An arginine projecting from a helix is the landmark of this site on holo-[acyl-carrier-protein] synthase from Veillonella. On one side of it lies a largely hydrophobic pocket, and on the other a loop whose backbone is open to hydrogen bonding. The binder is a nanobody (VHH) of 121 residues.

Target sequence: MKLGIDIIEIERIQKAIERNNAFIERVYTPTEVSYCKGKGKHQYESFAGLYAAKEAFLKALGTGMRYGSWQEIQIDHDELGAPYITISGVFKNIFEQAGYSDVQVSISHCQNIAMAQVILSK

Starting nanobody: QVQLVESGGGLVQPGGSLRLSCAASGREFGLLYMNWVRQPPGKGLEWVSGISYDSKYITYADSVEGRFTIIRDNDKKMVYLQMTSLKTEDTAVYYCAKGDYPFDDPEYDYEGQGTQVTVSS

Structure prediction before any mutation:
């Protein structure tokens, strides 16, 4: 079992998105963008939560963002709105070669901060 | 480990073109997210373009989009930057770098000496 956690200021994400069109394209999948923008004025909380989830996953896996691409770590939501992670590409290979079979994620935020926790289990 | 060597820089006139090359070594190159970053005279590093290991995800800084094209060849362990419509503002030392850190103050993982691009009339 491996644990990862990340905390990020929502304002830092908002500023990155507003300053640079490439930030969204570098980090998020089209599905994630649609989900976050669908939140309207609360979109930056969602963008920040998804970013924290990707970082938490990378910390749990122990690789950092040297390999693969951010979009290989996609945060989806079930019918009840609970987040789950869909892994593809290089990160899927590393995840399976390490013997993991399950990934759990939880995302939360307050006024200024988003946080995510990821657990990898065999 | 991956070692990186940049080449292809030079002196060009505004509106001109250049193609930069980054030769990589090491078995893990085909797994790496690769970037071009640049350092203008007297300034810090700024990100130019990034490309995923499989070329599926390609991104550009707003200042170069439409003028620069990043390409990789995993069989030859090469990354290229095709630059067109060059401006004096593109004058910088260009480096290739590993990993993606999408914020303004990243620590880019580069090892080469870079290649100088000078755009002046």
């Amino acid at each position: 079992m491996k644990l990862g956690i990340d905390i990020i200021e929502i304002e830092r994400i908002q500023k990155a998105i507003e300053r640079n069109n490439a930030f969204i394209e570098r980090v998020y999948t089209p599905t994630e963008v649609s989900y976050c923008k669908g939140k309207g004025k609360h979109q930056y909380e969602s963008f920040a939560g998804l970013y924290a989830a990707k970082e938490a996953f990378l910390k749990a896996l122990g690789t950092g963002m040297r390999y693969g691409s951010w979009q290989e770590i996609q945060i989806d939501h079930d019918e009840l709105g609970a987040p789950y992670i869909t892994i593809s590409g290089v990160f899927k290979n590393i995840f399976e070669q390490a013997g993991y079979s399950d990934v759990q994620v939880s995302i939360s935020h307050c006024q200024n901060i988003a946080m995510a926790q990821v657990i990898l289990s065999k | 480990q991956v070692q990186l060597v940049e080449s292809g820089g030079g002196l060009v006139q505004p509106g001109g073109s250049l193609r930069l090359s980054c030769a990589a070594s090491g078995r893990e190159f085909g797994l790496l997210y690769m970037n071009w970053v640049r350092q203008p005279p007297g300034k810090g590093l700024e990100w130019v373009s990034g490309i995923s290991y499989d070329s599926k995800y390609i991104t550009y800084a707003d200042s170069v989009e439409g003028r620069f094209t990043i390409i990789r060849d995993n069989d030859k362990k090469m990354v290229y930057l095709q630059m067109t419509s060059l401006k004096t503002e593109d004058t910088a030392v260009y480096y290739c770098a590993k990993g993606d850190y999408p914020f303004d103050d990243p620590e880019y993982d580069y090892e080469g000496q870079g290649t100088q691009v000078t755009v002046s009339s």

Residues are numbered sequentially along each chain, not by an antibody scheme. Every structure here is predicted, and every effect on binding is a computational judgment of the modelled interface, not a measurement.

The arginine is the target's Arg26. In the starting design it forms a salt bridge with Asp100, in the nanobody's third binding loop (CDR3), while the binder's Trp47 and Thr59 rest against it. Pro102 and Phe103, also in CDR3, occupy the pocket around the target's Phe23. The first binding loop (CDR1) follows the target loop from Met65 to Ser69, and the second (CDR2) reaches the target's Gln71 and Glu72. Each variant is made from, and compared with, the best design so far, called the working design.

The first variant mutates Asp100 to Ile, and predicted affinity falls. Isoleucine keeps the backbone hydrogen bond to the target's Met65 and lies against Ser69 and Trp70. A hydrocarbon side chain, however, can make neither the salt bridge to Arg26 nor the hydrogen bond to Trp70, and packing apparently does not repay their loss.

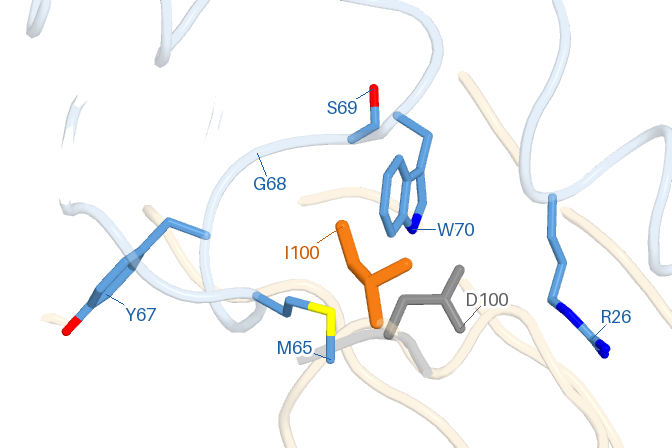
Asp100 to Ile, with the old side chain in gray, the new one in orange, and target residues including Arg26, Met65 and Trp70 in blue. Throughout, dashed lines are the polar contacts of just the one model drawn; the text goes by what most predictions agree on, which may be fewer bonds.

Tyr57 to His together with Tyr101 to Ala is computed to be favorable. In CDR2, histidine leans on the target's Gln71 as tyrosine did. In CDR3, alanine only grazes Arg26, losing a hydrogen bond made through the binder's backbone, while the binder's Tyr33 gains contact with the target's Met65. These contacts do not clearly explain the gain, and neither mutation can take sole credit. Both enter the working design.

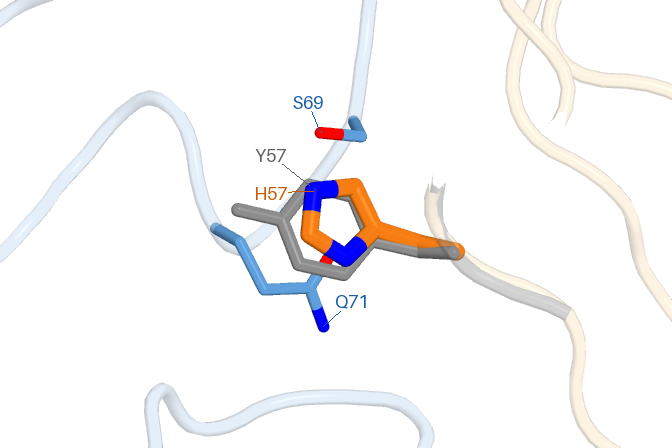
Tyr57 to His, beside the target's Ser69 and Gln71.

With Ala101 to Asn and Asp105 to Glu, both in CDR3, the modelled interface improves. Residue 101 still only brushes Arg26, residue 105 has no consistent target partner before or after, and the binder's Asp100 loses its packing against the target's Trp70. The cause is not evident from the contacts. The pair is carried forward.

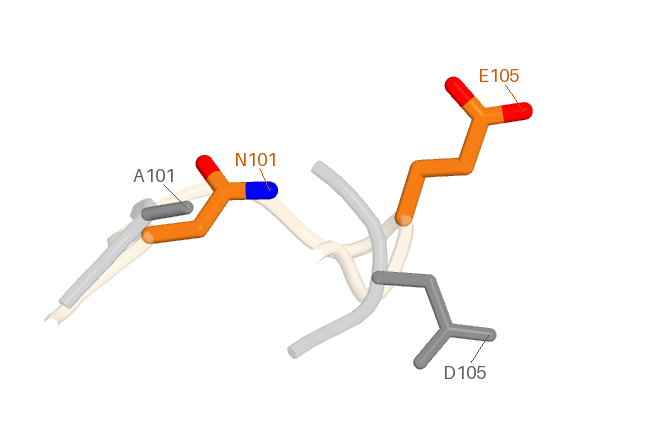
Ala101 to Asn and Asp105 to Glu, with no target residue near enough to be drawn.

A variant combining Ser52 to Tyr and Pro102 to Leu ranks far lower. It cannot be placed reliably on the target, so only the old contacts offer clues. Proline sat against the target's Phe23, Tyr51 and Trp70, where its ring could both meet aromatic faces and stiffen CDR3. Serine lay just beside the target's Gly68 and Ser69, where tyrosine may not fit. Either mutation could be responsible.

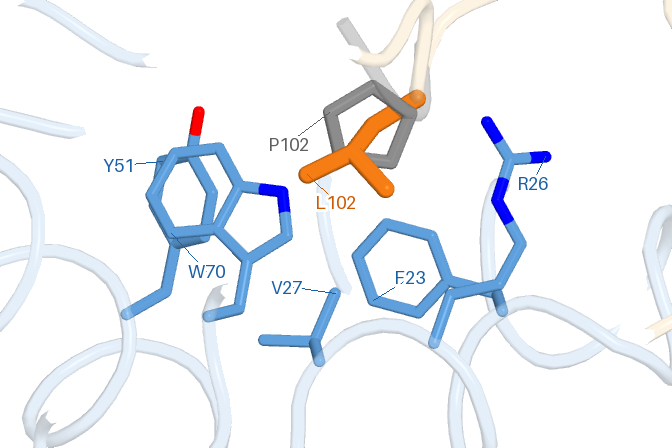
Pro102 to Leu, among the target's Phe23, Arg26, Val27, Tyr51 and Trp70.

When Tyr53 in CDR2 is mutated to Asn, predicted affinity rises. Tyrosine touched the target's Gly68, Glu72 and Val90 and hydrogen bonded to Glu72, whereas asparagine touches only Gly68. However, the binder's Asp54 no longer sits close to Glu72, and relief of that repulsion between negative charges may contribute. A residue with fewer contacts can evidently give the better model, and Asn53 joins the working design.

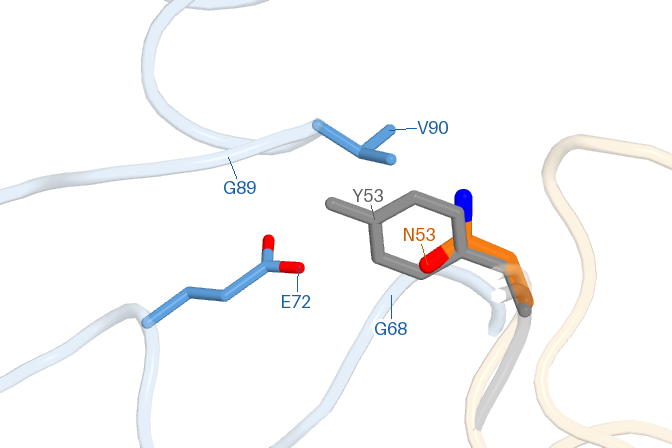
Tyr53 to Asn, with the target's Gly68, Glu72, Gly89 and Val90.

Leu32 to Thr, in CDR1, makes the modelled interface deteriorate sharply. Leucine lay against the target's Arg66 and Tyr67, and without it no dependable binding arrangement emerges. Threonine is shorter and more polar, and probably cannot cover the arginine's hydrocarbon stem and the tyrosine's ring in the same way.

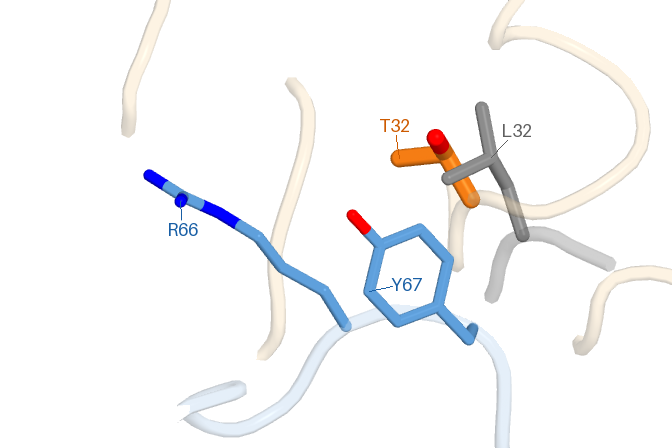
Leu32 to Thr, next to the target's Arg66 and Tyr67.

Leu32 to Asn is computed to be strongly unfavorable. The nanobody's placement is again uncertain. Asparagine branches at the same point as leucine but ends in a polar amide, which suggests that the surface of the target's Arg66 and Tyr67 calls for hydrophobic character and that similar shape is not enough.

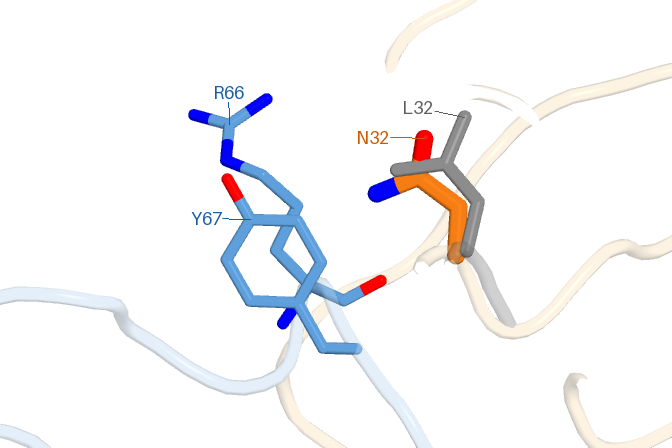
Leu32 to Asn, laid onto the earlier design's pose beside the target's Arg66 and Tyr67.

Pairing His57 to Ser with Gly99 to Val makes predicted affinity fall steeply. Histidine had rested on the target's Ser69 and Gln71, and glycine, in CDR3, had skimmed Met65 and Arg66. Serine may be too short, or valine may crowd the neighboring backbone hydrogen bonds, but there is no trustworthy model of the complex to distinguish these ideas.

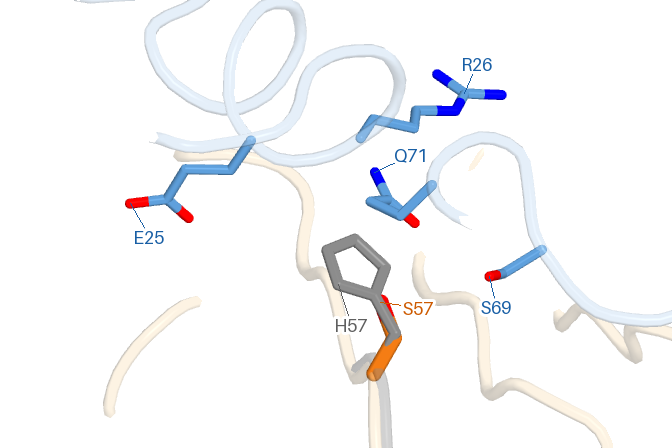
His57 to Ser, laid onto the earlier design's pose with the target's Glu25, Arg26, Ser69 and Gln71.

The variant with Leu31 to Glu and Asn53 to His ranks much lower. In CDR1, glutamate preserves the backbone hydrogen bond to the target's Gly68 and the contact with Val90 but gives up Tyr67, and the binder's Leu32 comes away from the target's Arg66. Histidine trades Gly68 for Val90. Weaker hydrophobic cover of the target loop is a plausible cause, although the histidine may share the blame.

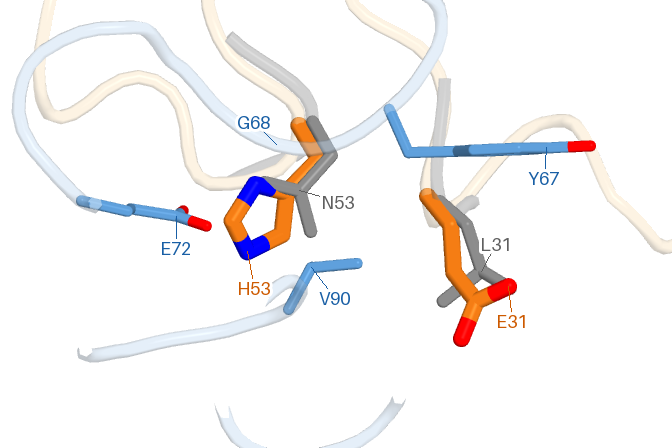
Leu31 to Glu and Asn53 to His, with the target's Tyr67, Gly68, Glu72 and Val90.

With Leu32 to Pro and Asp100 to Gln, the modelled interface deteriorates severely. No reliable complex is predicted. Proline restricts the backbone and replaces the leucine that covered the target's Arg66 and Tyr67, while neutral glutamine cannot form a salt bridge with Arg26. Each position has already proved sensitive alone, so both mutations may contribute.

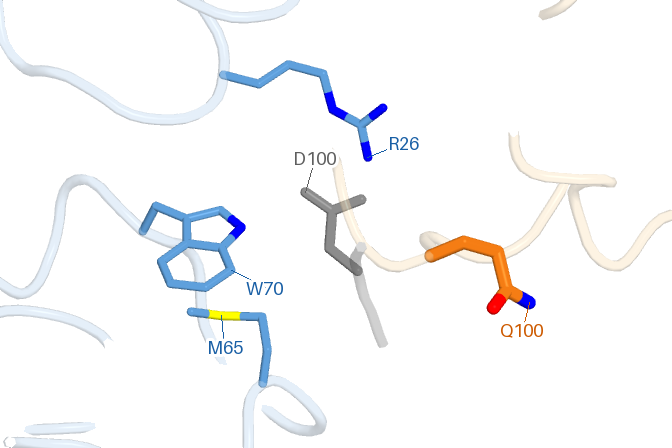
Asp100 to Gln, with the target's Arg26, Met65 and Trp70.

Tyr33 to His with His57 to Leu is computed to be highly unfavorable, and the binding geometry is left unresolved. Tyr33, in CDR1, had lain on the target's Met65 and paired its backbone with that of Arg66. His57 had met the target's polar Ser69 and Gln71, which may be poor company for leucine. This variant alone cannot separate the effects.

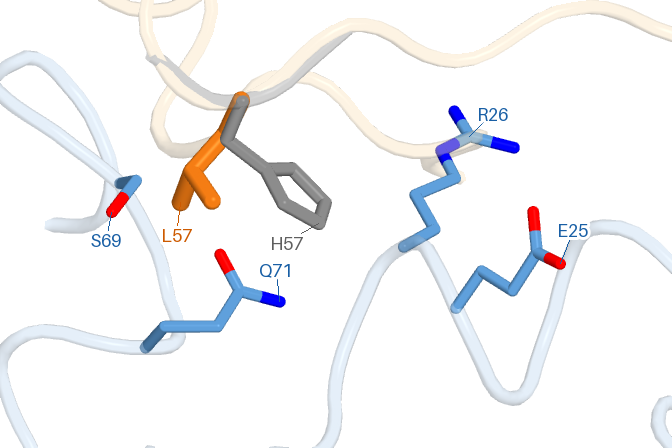
His57 to Leu, laid onto the earlier design's pose near the target's Glu25, Arg26, Ser69 and Gln71.

When Tyr33 to His is combined with Phe103 to Met, predicted affinity falls. Histidine loses the packing on the target's Met65 but keeps the backbone pairing with Arg66 and adds a hydrogen bond to the backbone of Gly68. Methionine stays in the pocket, against the target's Arg12, Ile13, Phe23 and Tyr51, yet misses Ile8 and Ala16, so it may fill the space less well than a ring. Since His33 can be modelled in a complex here, Leu57 probably contributed to the previous result.

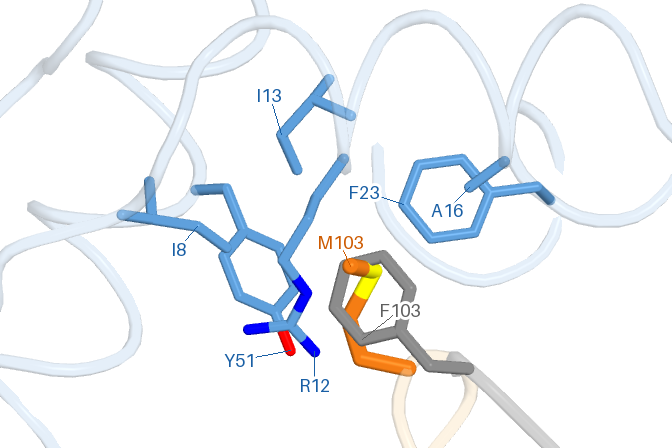
Phe103 to Met, surrounded by the target's Ile8, Arg12, Ile13, Ala16, Phe23 and Tyr51.

Ser52 to Thr ranks far lower than the working design. Serine makes only glancing contact with the target's Gly68 and Ser69, yet adding a methyl group leaves the nanobody without a convincing placement. Together with the earlier tyrosine variant, this suggests tight space or a CDR2 conformation that depends on serine. Light contact does not mean that a position is free to change.

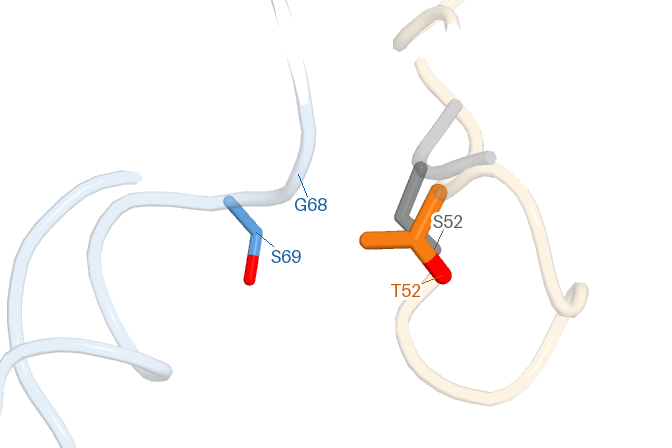
Ser52 to Thr, beside the target's Gly68 and Ser69.

Asn53 to Tyr and Asn101 to Ala restore earlier residues, and the modelled interface deteriorates. Tyrosine regains the target's Glu72 and Val90, but the binder's Leu31 loses its packing on Tyr67 and Val90. Alanine lacks the backbone hydrogen bond to Arg26 that Asn101 makes in the current working design. The result agrees with the earlier preference for Asn53, without isolating it.

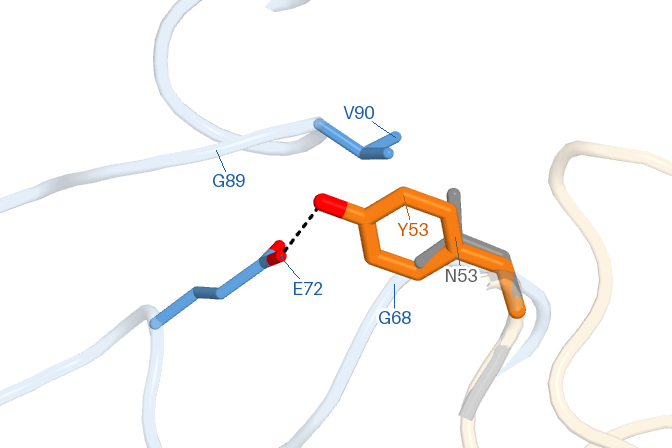
Asn53 to Tyr, with the target's Gly68, Glu72, Gly89 and Val90.

For Ser52 to Asn with Asn53 to Tyr, predicted affinity falls a long way. Asn52 now presses on the target's Ser69, and tyrosine again reaches Glu72 and Val90, so lost contacts are not the explanation. The drop is larger than the earlier difference between tyrosine and asparagine alone, which points again to a cost of enlarging residue 52.

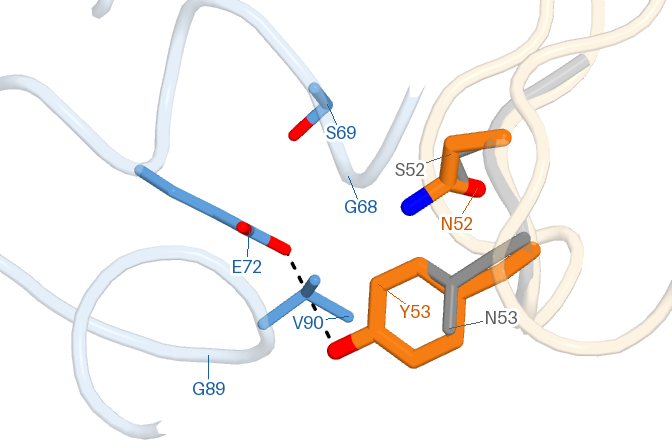
Ser52 to Asn and Asn53 to Tyr, with target residues including Gly68, Ser69, Glu72 and Val90.

Phe103 to Leu plus Tyr110 to Lys is computed to be very unfavorable. Leucine retains the pocket contacts except for the target's Ala16, while the binder's Tyr33 and Asn53 lose their packing on Met65 and Gly68, respectively. Residue 110, at the end of CDR3, has no stable target contact in either form. Poorer pocket filling may matter, but so may a loss of support for CDR3 within the nanobody.

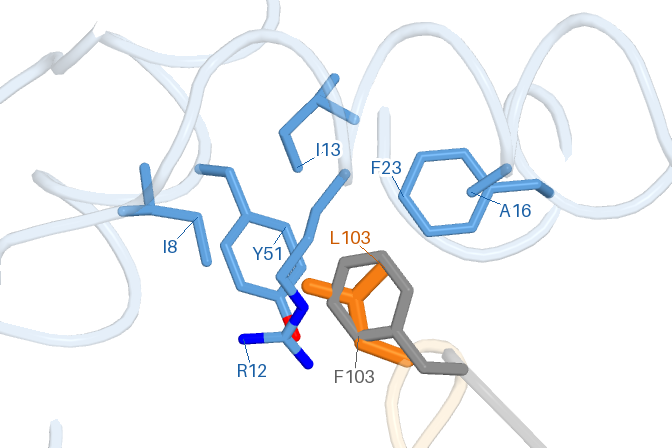
Phe103 to Leu, among the target's Ile8, Arg12, Ile13, Ala16, Phe23 and Tyr51.

Mutating His57 to Asn gives a variant that ranks lower. Asparagine finds a hydrogen bond to the backbone of the target's Glu25 but leaves Ser69 and Gln71. A flat ring with polar character seems to suit this spot, a reading that also fits the tyrosine, serine and leucine tried here.

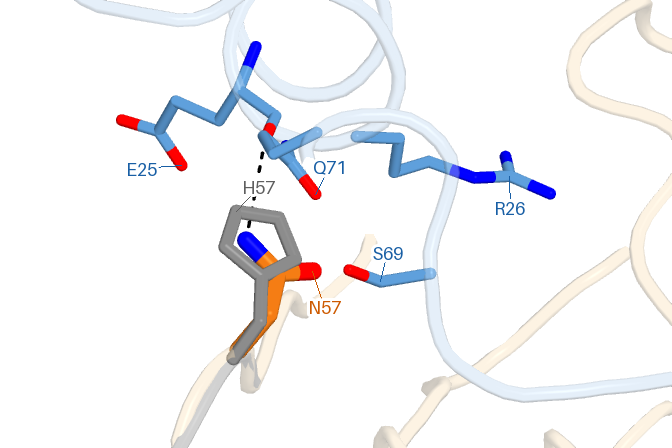
His57 to Asn, with the target's Glu25, Arg26, Ser69 and Gln71.

With Glu28 to Leu and Thr59 to Tyr, the modelled interface deteriorates greatly. Glu28, in CDR1, both lay against the target's Tyr67 and hydrogen bonded to it, whereas leucine scarcely reaches it. Tyr59, just beyond CDR2, keeps contact with the target's Glu25 and Arg26 and adds a hydrogen bond to the Glu25 backbone, but the binder's Tyr33, Asn53 and Asp62 all lose packing. The weakened hold on Tyr67, a shift forced by the bulky tyrosine, or both could account for this.

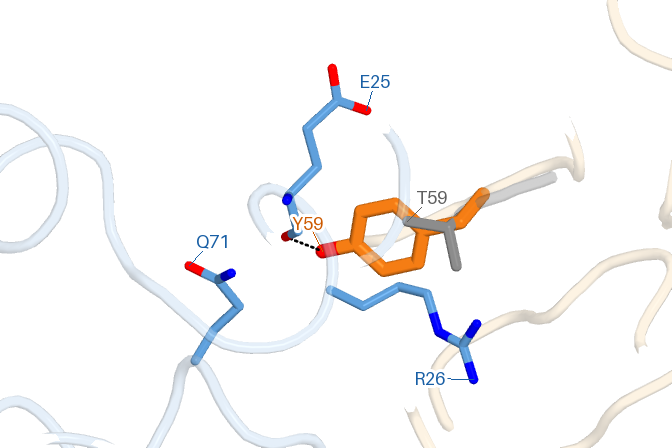
Thr59 to Tyr, near the target's Glu25, Arg26 and Gln71.

The best design overall carries Tyr53 to Asn, Tyr57 to His, Tyr101 to Asn and Asp105 to Glu. It ranks far higher than the start, and its interface is predicted with confidence. In this model, Glu105 forms a salt bridge with the target's Arg12, and the binder's Asp62 hydrogen bonds to the backbone of the target's Asn21.

Final nanobody: QVQLVESGGGLVQPGGSLRLSCAASGREFGLLYMNWVRQPPGKGLEWVSGISNDSKHITYADSVEGRFTIIRDNDKKMVYLQMTSLKTEDTAVYYCAKGDNPFDEPEYDYEGQGTQVTVSS

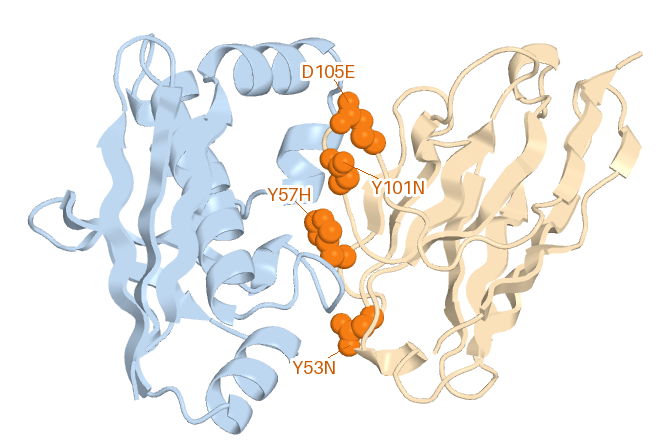
The whole final complex, with the target in pale blue, the binder in pale orange, and side chains that differ from the start as orange spheres.

Against this target, the predictions favor a CDR3 with aspartate at 100 to engage the target's Arg26 and Trp70. They also favor keeping proline at 102 and phenylalanine at 103 in the pocket, although these were changed only alongside other mutations. Along the target loop from Met65 to Gly68, they favor backbone hydrogen bonds supported by side-chain packing, most clearly from Leu32 and probably from Glu28, Leu31 and Tyr33.

In CDR2 the preferred side chains are compact and polar: serine at 52, asparagine at 53 and a histidine ring at 57. Asn101 and Glu105 are favored as a pair. The predictions argue against enlarging residue 52, making residue 32 polar or removing the charge at 100, and against assuming that an added contact will improve the interface as a whole.